Side-chain substitutions in a minibinder against a phage head-tail adapter protein

The target is a phage head-tail adapter protein from Peptoniphilus, or possibly one domain of it. Its binding site is mostly helical and draws on the N-terminal stretch from M1 to D14, the segment from E47 to R63, and D88, F89 and E92. Hydrophobic residues such as L10, I13, I54 and I58 lie among many acidic ones.

Target sequence: MTIFETVKELIFIDQEITASQEKLLNTIVDLTTKKLLSKLQDKEVPEQLEHIVIEVSIIRYNRLGSEGMSKESQDGRSIEFNNNDFKDFEDEIADYLNGLNKNTHKSRVRFL

The binder is an 84-residue miniprotein that meets this site through its first and third helices.

Starting binder sequence: SPDDEEELKEMKFIIRKGLRIVARIANNGGFRDVLNDPETIRLKRQLKDAIRRLRRLYERTGNSMLYRMQNVARYLLRRLNRAQ

In silico complex, binder last:
């Protein structure tokens, strides 16, 4: 099961989606994934951070719906997203990156 | 199994409700009235239960979507707890 499938199942619980909706959601998940990977400087989304891609993708999909995005808008222009969509996750991303550094020292528990 | 599918559907609805409420808090500057609402208190209990049920289903099936949903539920619960 992919991150995309999880996002789809949370937005469209037991619903069929159109090809247009599926294409848009795939684009959102792809762009959100690439943005997170850029912040991590990594090739793969770590399993513990996959929820960030899922949650940001859902936020972005729902925002487009509330703004009245149409098929013509999807077909006729670039989709651009605000980097602020990751703001609520910045501390968790930073903690993950700091945890990578601390893994080289995890055998050294100094205050226990 | 049909029982597992119905249980998963219930947990999807709980997670979607949590996503909606957390998004409203984020968009409206963290409405304190939403955090004290009995619906929010029930949602916290539902999310705790959903995390446990998703873990059980994941352990039985190996379906990675269940693990991902479990982590979304954990994040939502953390957001609701921190906002208090």
């Amino acid at each position: 099961m992919t991150i995309f499938e999880t996002v789809k199942e949370l937005i469209f619980i037991d619903q069929e989606i159109t090809a247009s909706q599926e294409k848009l959601l795939n684009t959102i998940v792809d762009l959100t994934t690439k943005k997170l990977l850029s912040k991590l400087q990594d090739k793969e989304v770590p399993e513990q951070l996959e929820h960030i891609v899922i949650e940001v993708s859902i936020i972005r999909y729902n925002r487009l719906g509330s703004e009245g995005m149409s098929k013509e808008s999807q077909d006729g222009r670039s989709i651009e997203f605000n980097n602020n969509d990751f703001k609520d996750f910045e501390d968790e991303i930073a903690d993950y990156l700091n945890g990578l550094n601390k893994n080289t020292h995890k055998s050294r528990v100094r205050f226990l | 199994s049909p029982d597992d599918e119905e249980e998963l559907k219930e947990m999807k609805f709980i997670i979607r409700k949590g996503l909606r409420i957390v998004a409203r808090i984020a968009n409206n500057g963290g409405f304190r009235d939403v955090l004290n609402d009995p619906e929010t208190i029930r949602l916290k209990r539902q999310l705790k239960d959903a995390i446990r049920r998703l873990r059980r289903l994941y352990e039985r099936t190996g379906n990675s979507m269940l693990y991902r949903m479990q982590n979304v539920a954990r994040y939502l619960l953390r957001r609701l707890n921190r906002a208090q």

None of the binders described here has been made or assayed, and all structures and binding effects are computed predictions. Each design carries one or two substitutions in the binder and is compared with the parent sequence, the best one found up to that point.

The first design combines K12P with R68K and is far inferior by the score. In helix 1, the binder's K12 forms a salt bridge with the target's E9, which proline cannot keep. In helix 3, K68 retains the arginine's salt bridge to the target's E50 but loses its packing against E50 and I54 and its hydrogen bond to the M1 backbone. Proline lacks a backbone amide hydrogen and may also disturb its helix, although the two effects cannot be separated. The starting sequence remains the parent.

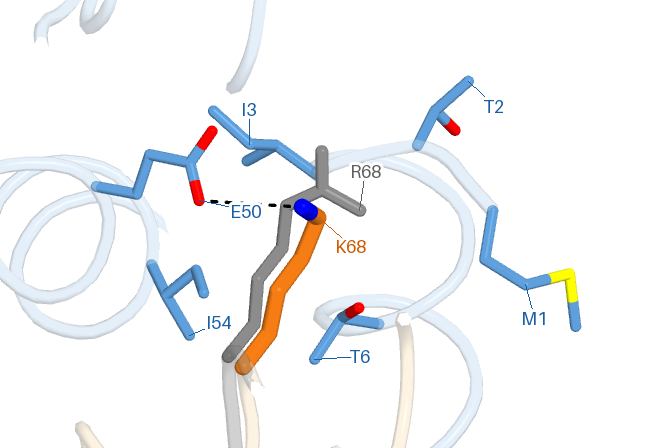
R68K near target residues T2, I3, T6, E50 and I54, with the old side chain in gray, the new one in orange and the target's residues in blue. Throughout, dashed lines are the polar contacts of just the one model drawn; the text follows the consensus of the predictions, so the two can differ.

A23Q, in helix 1, is predicted to improve binding. The alanine makes no consistent contact, whereas glutamine reaches the target's I59 and packs against it. The binder's Y75 also gains a contact with the target's E92. The longer side chain probably helps by extending the interface to a surface that alanine cannot reach. This design becomes the parent sequence.

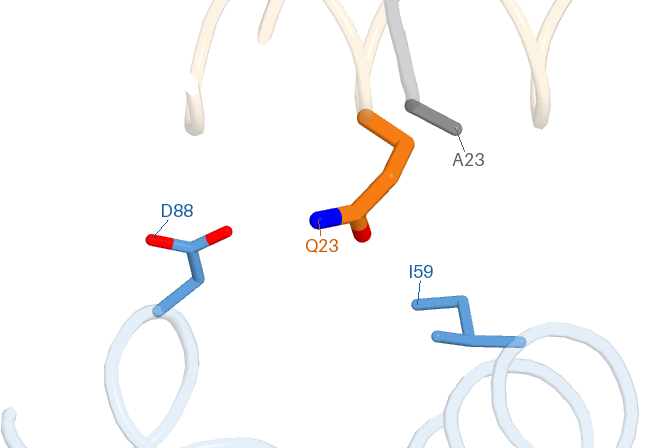
A23Q with target residues I59 and D88.

R68Q gives a design that is superior by the score. Arginine lies across the target's T2, I3, T6, E50 and I54 and pairs its charge with E50. Glutamine gives up the salt bridge and the contacts with T2 and I3, but hydrogen-bonds to both T6 and E50 while staying against I54. Elsewhere, the binder's Q23 gains hydrogen bonds to the target's N62 and I59 backbone, and its N71 settles against H51, although its M69 leaves L10. A compact amide, able to donate and accept hydrogen bonds, appears to suit this spot better than a long cation. R68Q is carried forward.

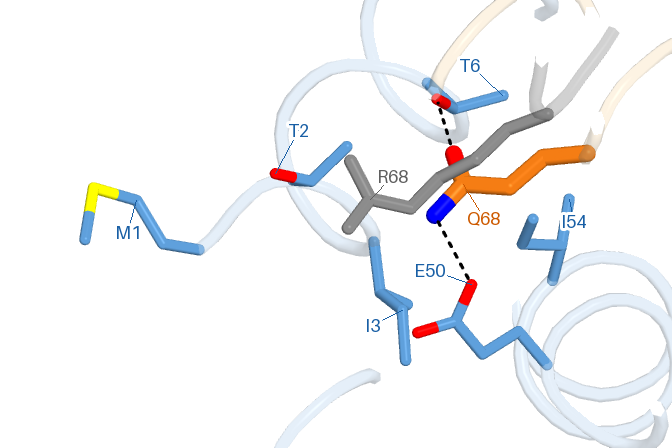
R68Q with target residues T2, I3, T6, E50 and I54.

With L76Y, in helix 3, the prediction is for impaired binding. Leucine only grazes the target's E55, while tyrosine packs against it and donates a hydrogen bond. Across the interface, however, the binder's K12 and L19 lose packing on E9 and E55 respectively, and its Q23 loses the bond to the I59 backbone. The bulky ring may shift helix 1 enough to outweigh the new contacts, and leucine is retained.

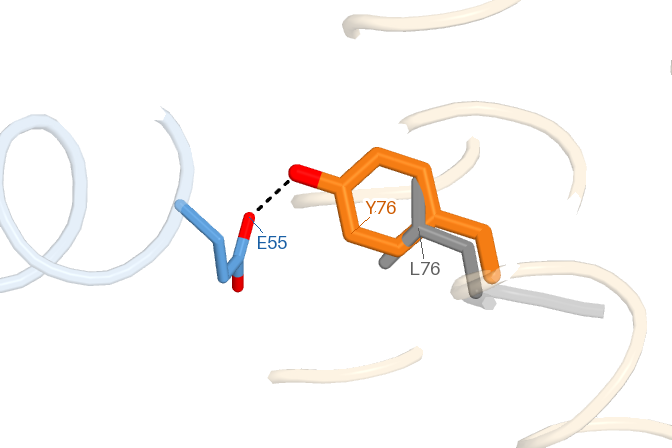
L76Y with target residue E55.

R16D and R20N, introduced together in helix 1, are predicted to impair binding greatly. In the parent sequence R16 hydrogen-bonds to the backbone of the target's I11 and rests on I13, while R20 has no stable partner. The variant cannot be placed on the target with confidence, so its contacts are unknown. Aspartate cannot donate the arginine's hydrogen bond, and the pair makes the binder more negative opposite an acidic site. Either could contribute, and neither substitution is kept.

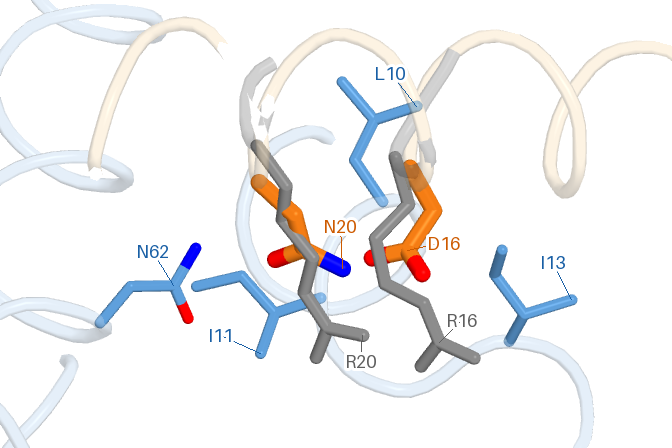
R16D and R20N with target residues L10, I11, I13 and N62.

N63V leaves the score essentially unchanged. The position lies in the binder loop preceding helix 3, where neither asparagine nor valine holds a contact with the target, which probably explains the indifference. The parent sequence stands.

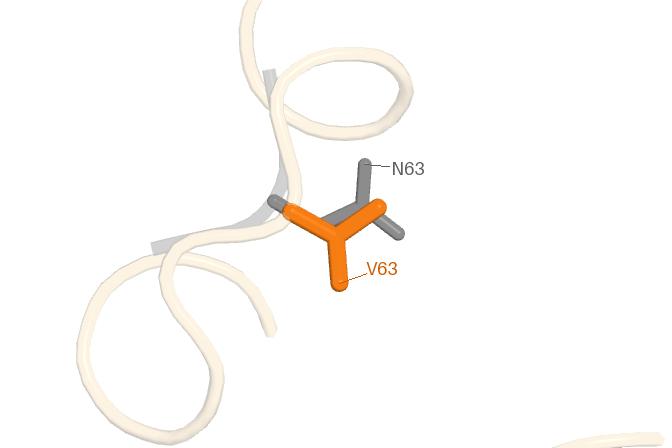
N63V, with no target residue close enough to be drawn.

The design pairing Q68M with L76P is far inferior by the score. Methionine packs against the target's T2, I3, T6 and I54 but cannot reproduce the glutamine's hydrogen bonds to T6 and E50. P76 has no steady contact, and its neighbors in helix 3 suffer: Y75 leaves the target's H51 and E92, and R79 loses a salt bridge to E55. This is consistent with proline distorting the helix, though the lost polar bonds may matter as well. Both substitutions are discarded.

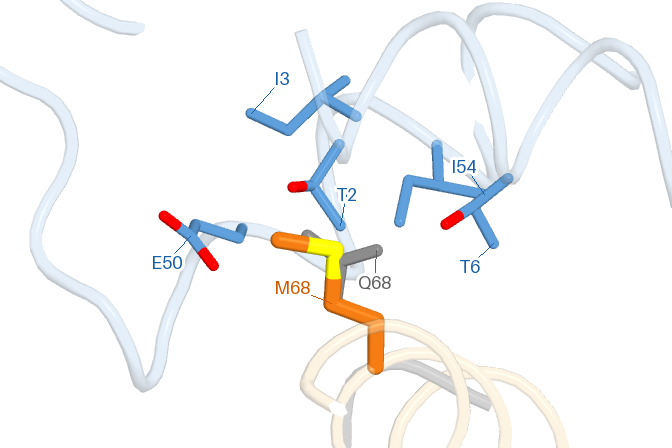
Q68M with target residues T2, I3, T6, E50 and I54.

R20F has no appreciable effect on predicted binding and is not adopted. Like the arginine, phenylalanine finds no lasting partner on the target. The nearby Q23 of the binder loses both hydrogen bonds while its V72 gains packing on the target's E55, with no net cost. That R20 can be replaced suggests, without proving, that R16D was the more damaging member of the earlier pair.

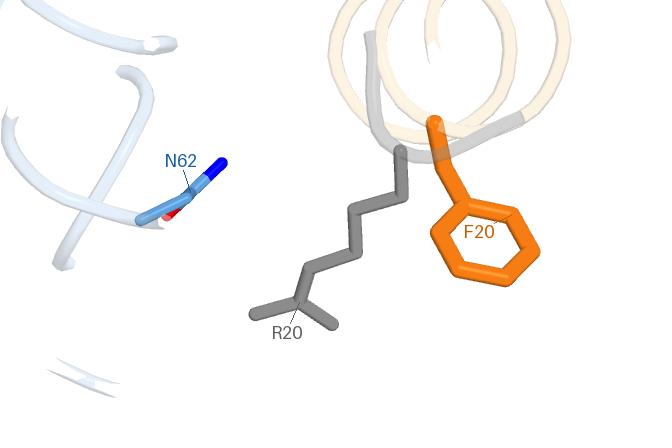
R20F with target residue N62.

F13Y, in helix 1, is likewise level with the parent sequence by the score. Both rings rest on the target's I13, and the added hydroxyl forms no hydrogen bond across the interface, so it seems to offer nothing further. Phenylalanine stays.

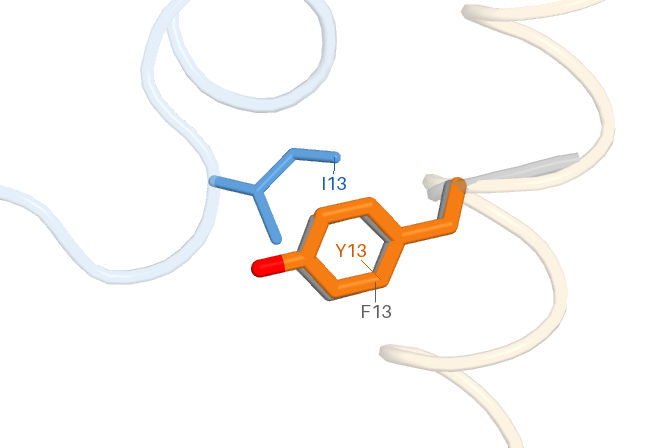
F13Y with target residue I13.

For R16Q, predicted binding is about the same. Glutamine preserves the arginine's packing on the target's I13 and its hydrogen bond to the I11 backbone, and adds another to the L10 backbone. The position therefore seems to call for a hydrogen-bond donor of sufficient reach, with or without a positive charge, a role aspartate could not fill. The parent sequence keeps R16.

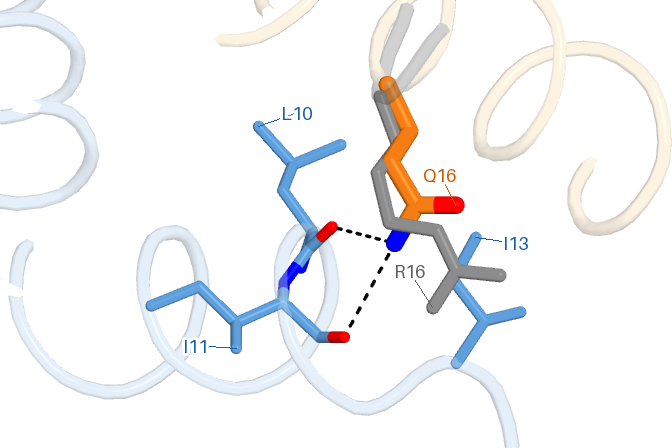
R16Q with target residues L10, I11 and I13.

Combining I15L with Y75S is predicted to improve binding. In helix 1, leucine packs against the target's L10 just as isoleucine does. In helix 3, serine gives up the tyrosine's contacts with the target's H51 and E92 and instead hydrogen-bonds to E55. The binder also gains a salt bridge from K12 to D14 and packing of R16 on I11 and V72 on E55, while its Q68 loses packing on E50. Removing the large ring may let the helices seat more closely, and leucine generally favors a helix more than isoleucine does, but neither substitution is examined alone. Both enter the parent sequence.

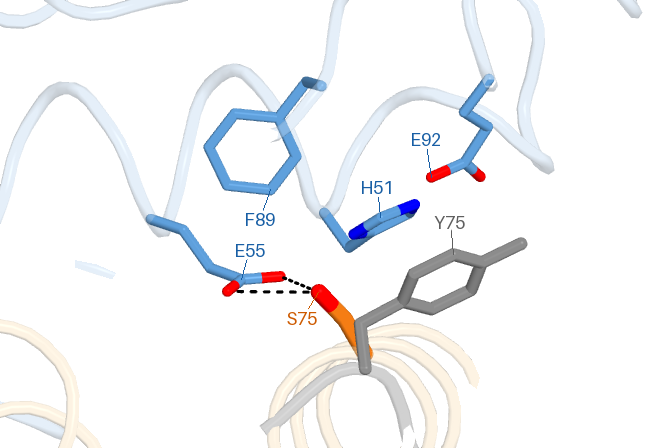
Y75S with target residues H51, E55, F89 and E92.

S64E, at the start of helix 3, makes no real difference to the score. Serine only brushes the target's M1, and glutamate brings a negative charge close to the target's E47. The binder's K9 also loses its salt bridge to D14. Solvent may soften the repulsion at this edge of the interface, but with no gain the substitution is dropped.

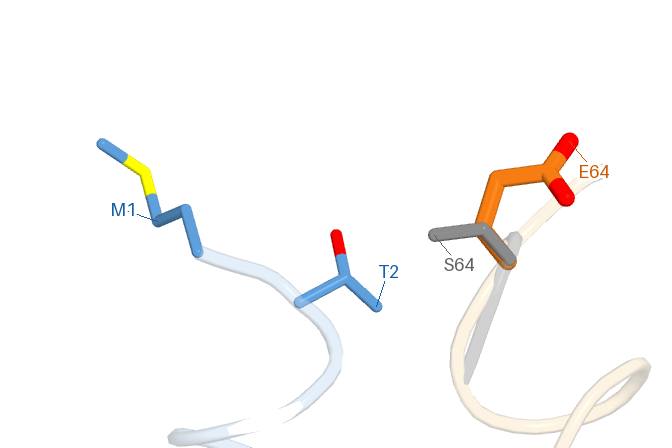
S64E with target residues M1 and T2.

Binding is predicted to be little changed by L76N. Asparagine, like leucine, makes only marginal contact with the target's E55. Given the earlier results with tyrosine and proline, the position appears to care more about size and backbone geometry than about polarity. L76 remains.

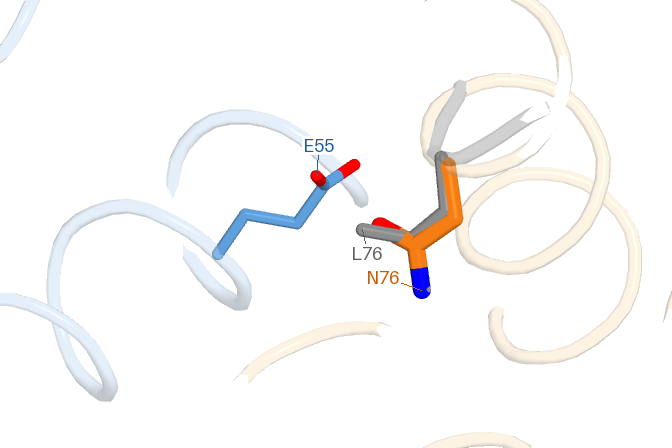
L76N with target residue E55.

L19E, in helix 1, is neither superior nor inferior by the score. Glutamate keeps the leucine's packing against the target's E55 and I58, presumably through its methylene groups, but sets like charges close together at E55. The binder's Q23 also loses its bond to N62. The contacts do not explain why this costs so little, and the parent sequence is unaltered.

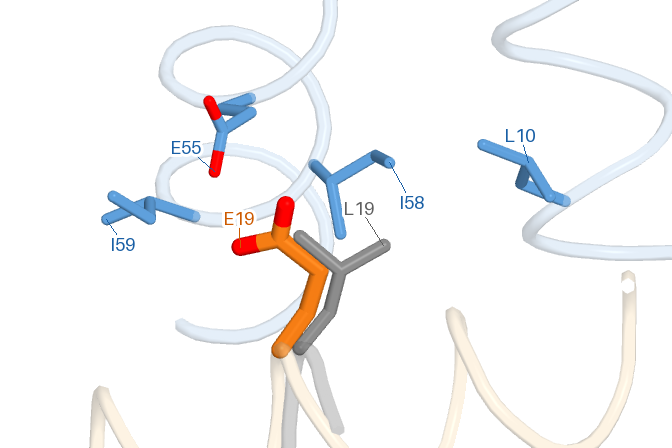
L19E with target residues L10, E55, I58 and I59.

The score also holds steady with N71G, in helix 3. Asparagine packs against the target's H51, whereas glycine scarcely reaches H51 or E55. The binder's S75, one turn along, picks up a contact with H51 and may compensate. Asparagine is retained.

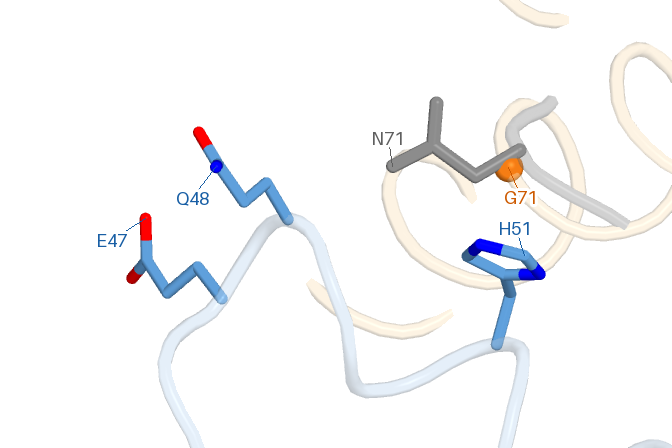
N71G with target residues E47, Q48 and H51.

F13G together with N71K leaves predicted binding much as it is. Glycine surrenders nearly all the ring's contact with the target's I13. Lysine keeps the packing on H51 and extends to Q48, hydrogen-bonding to its backbone. The binder's Q68 meanwhile exchanges its contacts with T6 for bonds to the backbones of E47 and H51. A loss at one position may offset a gain at the other, or both may be minor. Neither is carried forward.

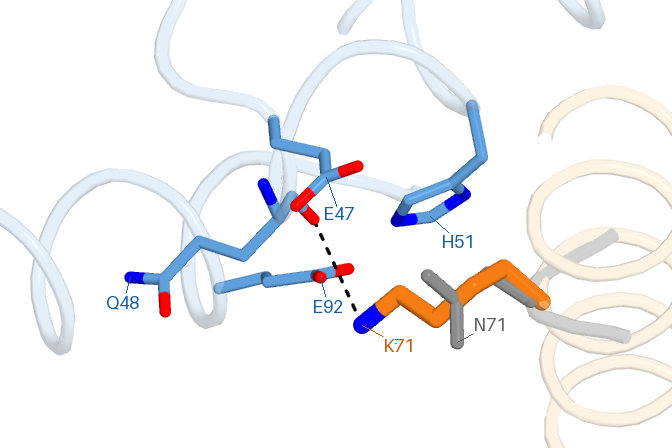
N71K with target residues E47, Q48, H51 and E92.

The best design overall thus carries I15L, A23Q, R68Q and Y75S. It is far superior to the starting sequence by the score, and its interface is predicted with confidence.

Final binder sequence: SPDDEEELKEMKFILRKGLRIVQRIANNGGFRDVLNDPETIRLKRQLKDAIRRLRRLYERTGNSMLYQMQNVARSLLRRLNRAQ

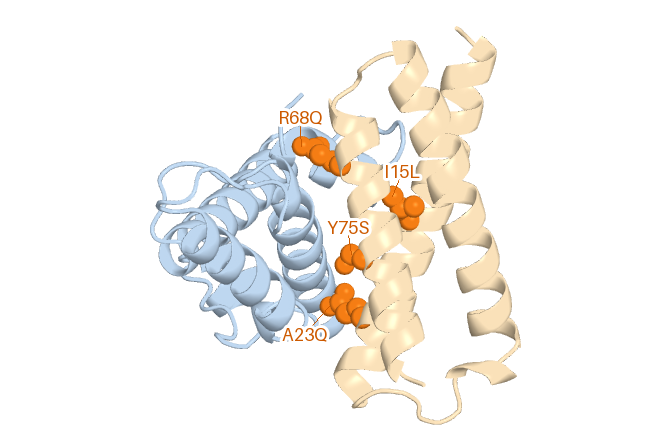
The final complex, with the target in pale blue, the binder in pale orange and the side chains that differ from the start as orange spheres.

Against this target, the predictions favor two intact helices that combine hydrophobic packing with well-placed neutral hydrogen-bonding groups. The clearest preferences are for glutamine at binder position 23, reaching the target's I59 and N62, and at position 68, bridging T6 and E50. Serine at 75, bonded to E55, is favored in combination with leucine at 15, which covers L10. Position 16 appears to need a long donor, arginine or glutamine, for the I11 backbone. In the final model the binder's L19, M65 and V72 supply packing around I58, T6 and I54 respectively, while its K9, K12, R78 and R79 pair with the target's acidic residues, although most of these positions were never varied.

Binder positions 13, 19, 20, 63, 64 and 71 tolerate the single substitutions tried without predicted benefit. The predictions argue against a bulky aromatic residue at 76 and, on the evidence of paired substitutions only, against aspartate at 16 and proline within either binding helix.